User: The target is a GFA family protein from Myxococcia: MVTGSCLCGGVAFEIDGRLSPIQYCHATRCRKATGSAFAAELVALASAFRWTRGETLVTTYEAPMLREPPIYRHSFCRVCGSSLPVALDGTDFVVLHAGALDGELETRPFRHIFVAQRAPWHTITDDMPQFEEHDAADKRLSRKRQR

The starting minibinder is: QMTREELTDELLFIPMAFYSQLQQILERAKGGKLSEKTREEIRRLTRRYRRQKRRLLRRYRRQQQQ

Folding the sequences together gives this model.
């Protein structure tokens, strides 16, 4: 079980289950949502997630004109602005930024995505795989039938 | 044979793939309203996401009953 919180401590949550590996997203949306060179993002099953404090302080921004189908959303503490986990309507997972998590993690970063939109002042110095957009070799959601 | 740990990993990687591909579709959209073509693209992606999850769970359940 892993816990997380916002900067002011007004919001807290826990995840009682496995976390995905962390991916570094260089998309412009990710950079603006975090104020960072990239978002260190990961997912957990919604069934493993719960708020433990301050759920009423959680505010969600939805990108205009993206309300249906499942859309980009960004959740944060209305008091301190810290990024917090968000569920997408019609899905069963939460997306979060690893910086909100407390303590040690068993999961690690494993790739960079959207490096075509990398901040011009940032140089990637690790040897993890880099993808210009998403990992196109991942067949889980291929349009072609897998038979 | 798929273990419970392997099932959990796949259940996490399907959402990661969905979210990454959704971001790509949204990044290609210009400001303003999303076109109906783009909205349909997102709907198809969402259907594939749900279908892949159902297939994975059905496969695991079948395995447990053998």
């Amino acid at each position: 079980m892993v816990t997380g919180s916002c900067l002011c401590g007004g919001v807290a949550f826990e995840i009682d289950g496995r976390l995905s590996p962390i991916q570094y997203c260089h998309a412009t949306r990710c950079r603006k949502a975090t104020g960072s060179a990239f978002a260190a993002e990961l997912v957990a099953l919604a069934s493993a997630f719960r708020w433990t404090r301050g759920e009423t302080l959680v505010t969600t921004y939805e990108a205009p004109m993206l309300r249906e189908p499942p859309i980009y959303r960004h959740s944060f503490c209305r008091v301190c602005g810290s990024s917090l986990p968000v569920a997408l309507d019609g899905t069963d997972f939460v997306v979060l930024h690893a910086g909100a998590l407390d303590g040690e993690l068993e999961t690690r970063p494993f790739r960079h995505i959207f490096v075509a939109q990398r901040a011009p002042w940032h140089t990637i110095t690790d040897d993890m795989p880099q993808f210009e957009e998403h990992d196109a070799a991942d067949k889980r959601l291929s349009r072609k039938r897998q038979r | 044979q798929m273990t419970r740990e392997e099932l959990t990993d796949e259940l996490l990687f399907i959402p990661m793939a969905f979210y990454s591909q959704l971001q790509q579709i949204l990044e290609r959209a210009k400001g303003g309203k999303l076109s109906e073509k783009t909205r349909e693209e997102i709907r198809r992606l969402t259907r594939r996401y749900r279908r892949q999850k159902r297939r994975l769970l059905r496969r695991y359940r079948r395995q447990q009953q053998q």

Where do they meet?

Reply: The binder's first helix lies across target strand residues including V43, F93 and V95, while its loop and second helix reach target M65, L66 and D92. Every structure here is computed, and each effect on binding comes from calculation rather than experiment. Substitutions refer to the binder, and each mutant is compared with the incumbent, the best design so far.

User: What do F18Y and R43I do? F18 contacts target P70, T91, F93 and L141, and R43 contacts target P69.

Reply: The predicted effect is neutral. Y18 retains only target F93 and L141, while I43 still meets P69. Neither is kept.

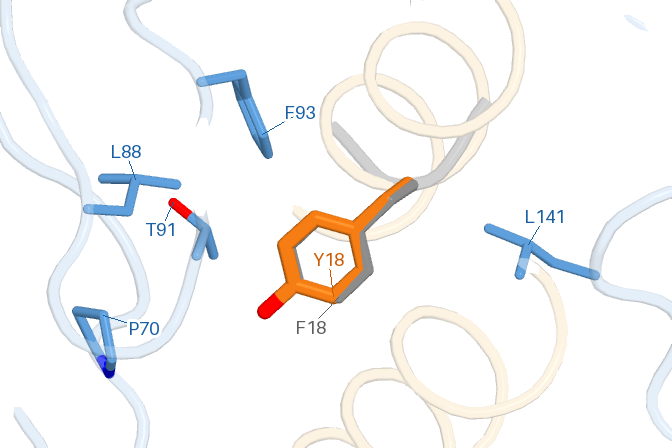
F18Y near target P70, T91 and F93, with the old side chain gray, the new orange and target residues blue. The close-ups each come from a single predicted structure, whose polar contacts are dashed; the text follows the consensus of the predictions, so the two can differ.

User: And F18H with G32V, where G32 grazes target M65?

Reply: This mutant is expected to be a weaker binder. H18 only brushes target T91 and F93, and V32 adds little. Smaller, more polar histidine may cover this patch poorly.

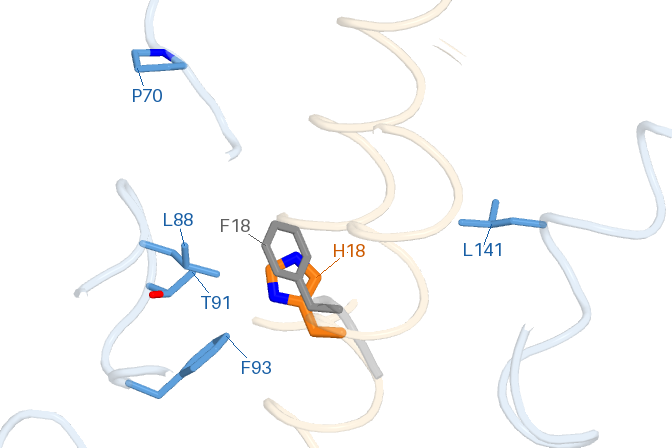
F18H near target P70, T91 and F93.

User: What about L11R and E27R? L11 skims target L45, and E27 meets target Q117 and salt-bridges R29.

Reply: The predicted effect is strongly negative, with no reliable placement of the binder. Arginine facing target R29 could repel it, though a charge beside hydrophobic L45 may also hurt.

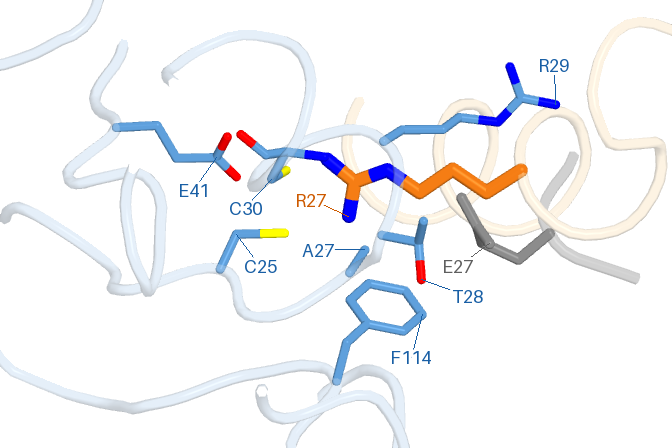
E27R, overlaid on the earlier pose, near target R29.

User: L12 nestles among target R18, L19, S20, V43, A44 and L45, and R39 hydrogen-bonds to target M65's backbone. How do L12W and R39L fare?

Reply: A much weaker binder is expected, and its position is uncertain. Tryptophan probably overfills the pocket, but R39L is not tested separately.

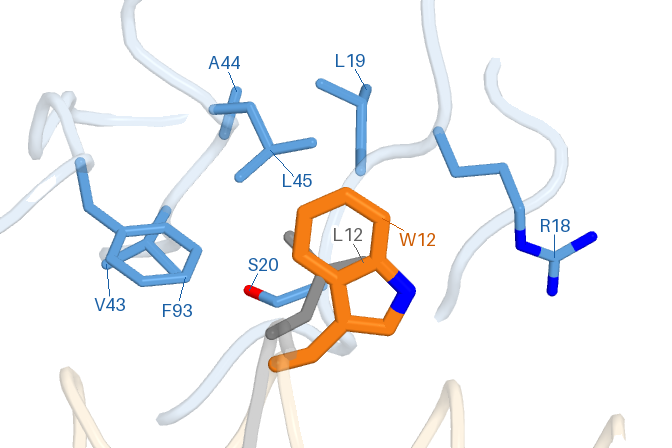
L12W among target L19, V43 and L45.

User: What of M16L and R48S? M16 touches target S20, Q23, V43 and F110, while R48 touches target L141 and lies near like-charged R143.

Reply: Predicted binding holds level. L16 keeps target Q23, V43 and F110, while S48 loses contact. Opposing effects could be cancelling.

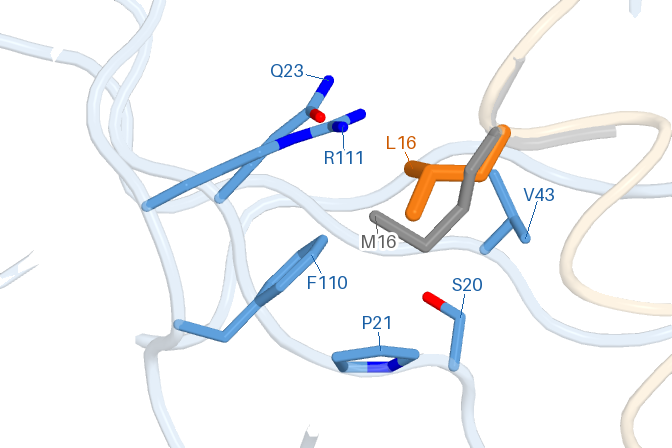
M16L near target Q23, V43 and F110.

User: And Q23K with L34I? Binder Q23 hydrogen-bonds to target E41 and touches F114, and L34 touches target L66.

Reply: The predicted effect is positive, making this the incumbent. K23 salt-bridges target E41 and lies against C25, R29, C30 and F114, while I34 keeps L66. The new charge pair is the likeliest reason.

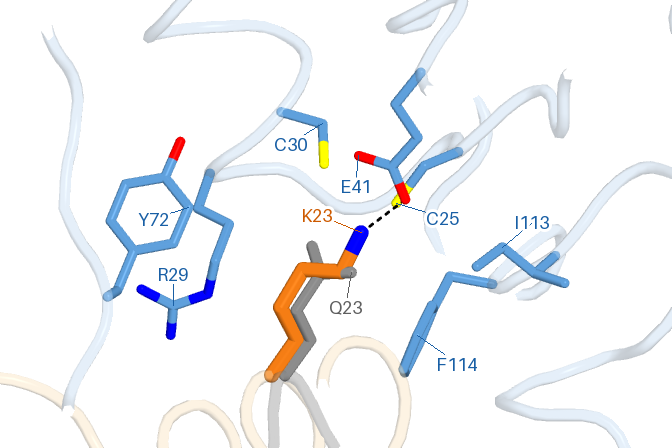
Q23K near target C30, E41 and F114.

User: What about P15G, R39E and K53R? P15 rests on target F93, R39 now grazes target M65, L66 and E68, and K53 salt-bridges target D92.

Reply: A stronger binder is expected, so all three carry forward. G15 scarcely reaches target F93, E39 has no stable partner, and R53 keeps the bridge. Removing a mid-helix proline may help the helix settle, but the contacts don't explain the gain.

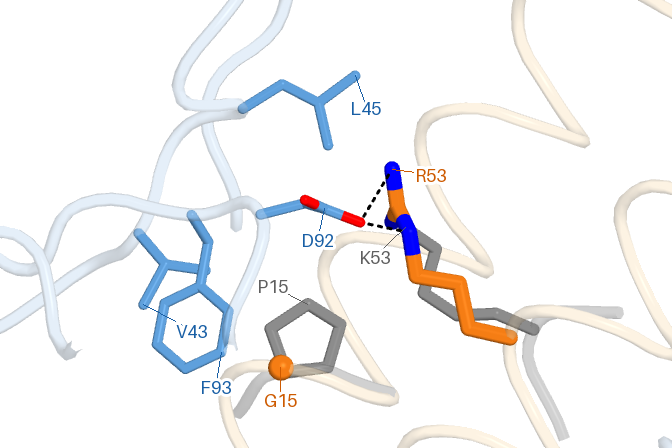
K53R and P15G near target D92 and F93.

User: How about L12M, Y19F and R53K? L12 fills its pocket, Y19 contacts target E41, Y72, L88, F93 and V95, and R53 pairs with target D92.

Reply: The predicted effect is negative. M12 trades target L45 for F93, F19 loses Y72 and F93, and K53 keeps the bridge with less packing. Several small losses of fit may add up.

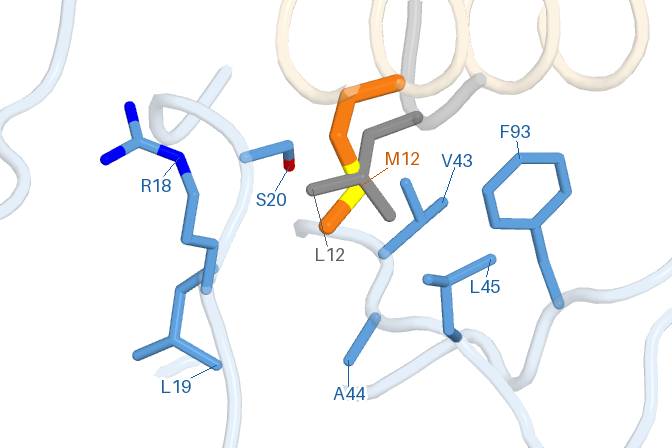
L12M near target V43, L45 and F93.

User: F13 now touches target L141, and A17 skims target H134 and D138. What happens with F13Y and A17S?

Reply: Predicted binding is about unchanged. Neither new residue holds a contact, suggesting the old ones contribute little.

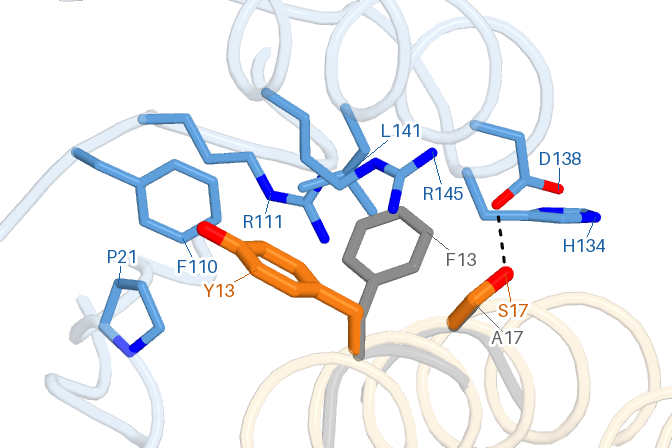
F13Y and A17S near target D138 and L141.

User: And I14W, G15V and Q21K? I14 has no steady partner, G15 grazes target F93, and Q21 brushes target H134 and D138.

Reply: This is expected to be a far weaker binder. W14 reaches target L141, V15 presses on V43, T91 and F93, and K21 has no partner. Binder F18 and Y19 both lose target F93, so the added bulk may displace them.

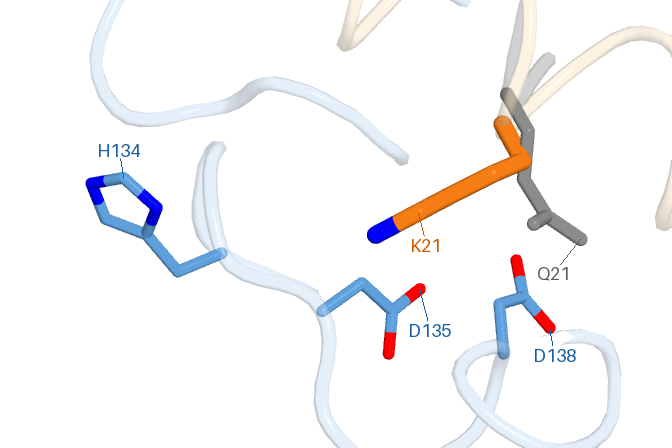
Q21K near target H134 and D138.

User: What about Y19L, K23Y and R53Y? Y19 covers the patch around target L88, while K23 and R53 salt-bridge target E41 and D92.

Reply: The predicted effect is neutral. L19 keeps target L88 and V95, Y23 meets R29, E41 and F114, and Y53 meets D92 and F93. Aromatic packing may compensate for the lost bridges.

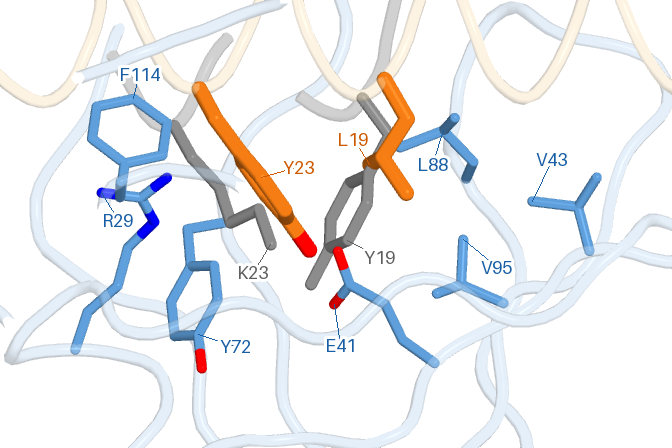
K23Y and Y19L near target E41, L88 and F114.

User: How do T8D and M16L fare? T8 touches target R18 and L45, and M16 touches target Q23 and F110.

Reply: This mutant is expected to be a stronger binder and becomes the incumbent. D8 keeps only target L45, while L16 adds V43. Leucine may fit better, although it brought no predicted gain alongside R48S, so D8 could matter too.

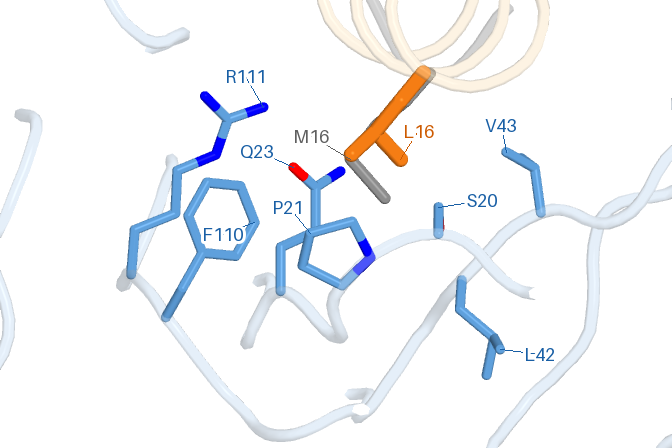
M16L near target Q23, V43 and F110.

User: And F13W with I34L? F13 contacts target L141, and I34 contacts target M65 and L66.

Reply: Predicted binding stays similar. W13 shifts to target P21, F110 and R140, and L34 keeps both partners. The larger ring apparently brings no net benefit.

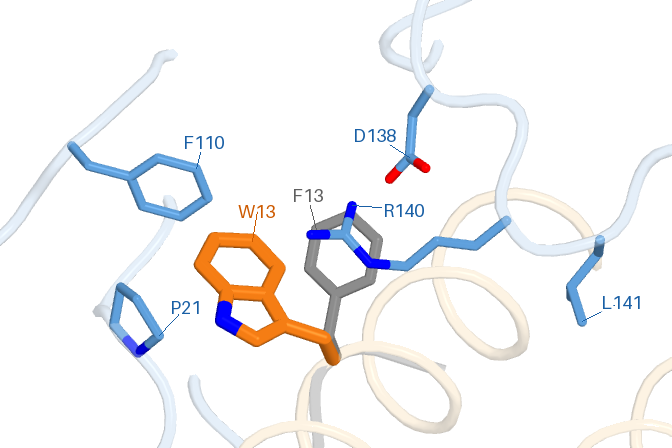
F13W near target P21, F110 and R140.

User: What of E5L, Q21N and Y49F? E5 touches target R18, Q21 touches target H134, and Y49 lies on target T91 and F93 while hydrogen-bonding to D92.

Reply: A weaker binder is expected. L5 still meets target R18, but shorter N21 only grazes H134 and D138. F49 keeps its packing but cannot hydrogen-bond to D92, a plausible cause of the decline.

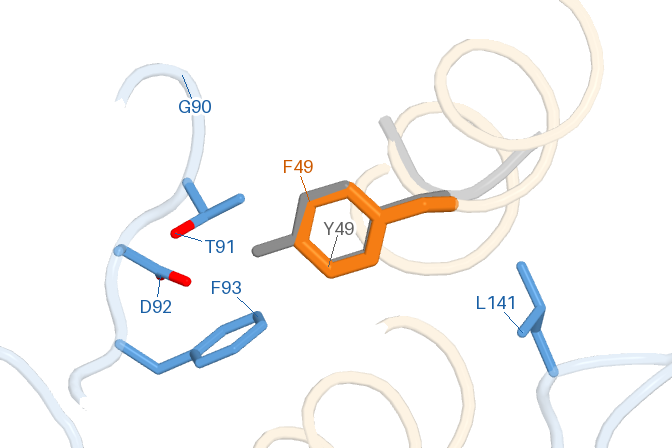
Y49F near target T91, D92 and F93.

User: How about E6D, A17S and I34L? E6 has no partner, A17 now touches target D138, and I34 touches target M65 and L66.

Reply: The predicted effect is neutral, probably because these conservative substitutions preserve their contacts.

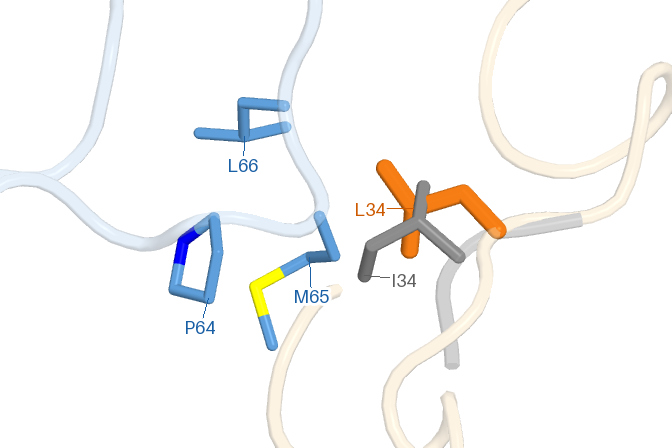
I34L near target M65 and L66.

User: And F13W, G32K and R50H? F13 meets target L141, G32 has no stable contact, and R50 skims target G90.

Reply: No real change is predicted. W13 again reaches target P21, F110 and R140, K32 brushes M65, and H50 hydrogen-bonds to G90's backbone. These contacts seem peripheral.

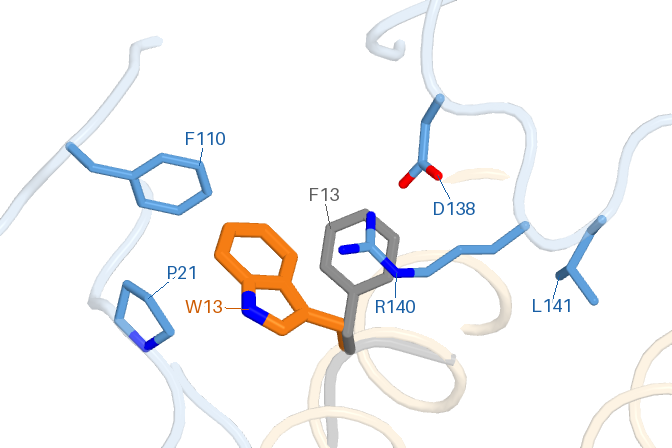
F13W near target P21, F110 and R140.

User: Neither E6 nor E10 holds a target contact. What do E6D and E10R do?

Reply: Predicted binding is much the same. Neither replacement engages the target, which probably explains the tolerated charge reversal.

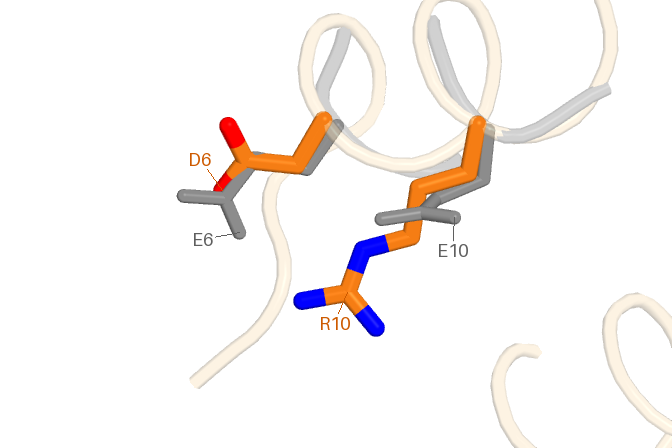
E10R and E6D, with no target residue close enough to draw.

User: What about A17S, R55E and Q65A? A17 touches target D138, R55 grazes target R145, and Q65 has no partner.

Reply: The predicted effect is neutral. S17 keeps target D138, while E55 and A65 make no steady contact, so little changes at the interface.

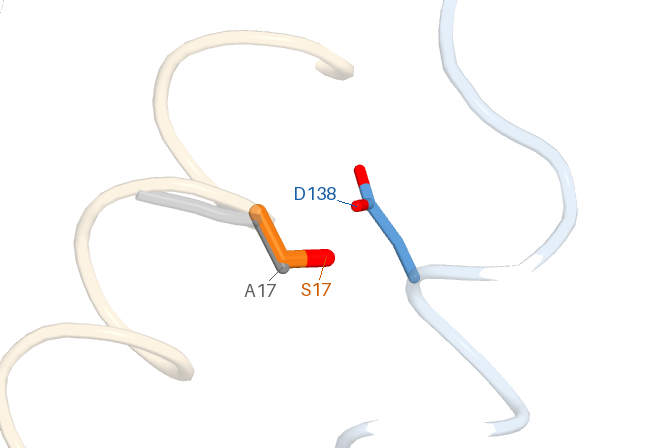
A17S beside target D138.

User: Which design is best overall?

Reply: The incumbent carrying T8D, P15G, M16L, Q23K, L34I, R39E and K53R has a confidently modelled interface and is expected to be a far stronger binder than the start: QMTREELDDELLFIGLAFYSQLKQILERAKGGKISEKTEEEIRRLTRRYRRQRRRLLRRYRRQQQQ

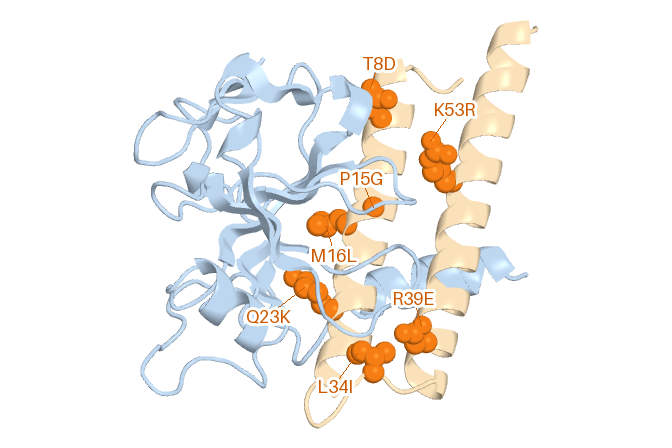
The final complex, target pale blue and binder pale orange, with changed side chains as orange spheres.

User: What does this target want from a binder?

Reply: The predictions favor a hydrophobic first-helix face: L12 in the pocket by target V43 and L45, L16 against F110, and F18 and Y19 around F93, with little bulk at binder position 15. Around it, they favor K23 paired with target E41, E27 with R29, and Y49 and R53 engaging D92, although a mutant with tyrosines at 23 and 53 holds level. Binder Q24 also hydrogen-bonds to target E133 and H134, but is never varied.

They argue against tryptophan at binder position 12, added bulk at 14 and 15, histidine at 18, arginine at 11 or 27, and losing the hydroxyl at 49. Because substitutions come in groups, each of these preferences is an inference.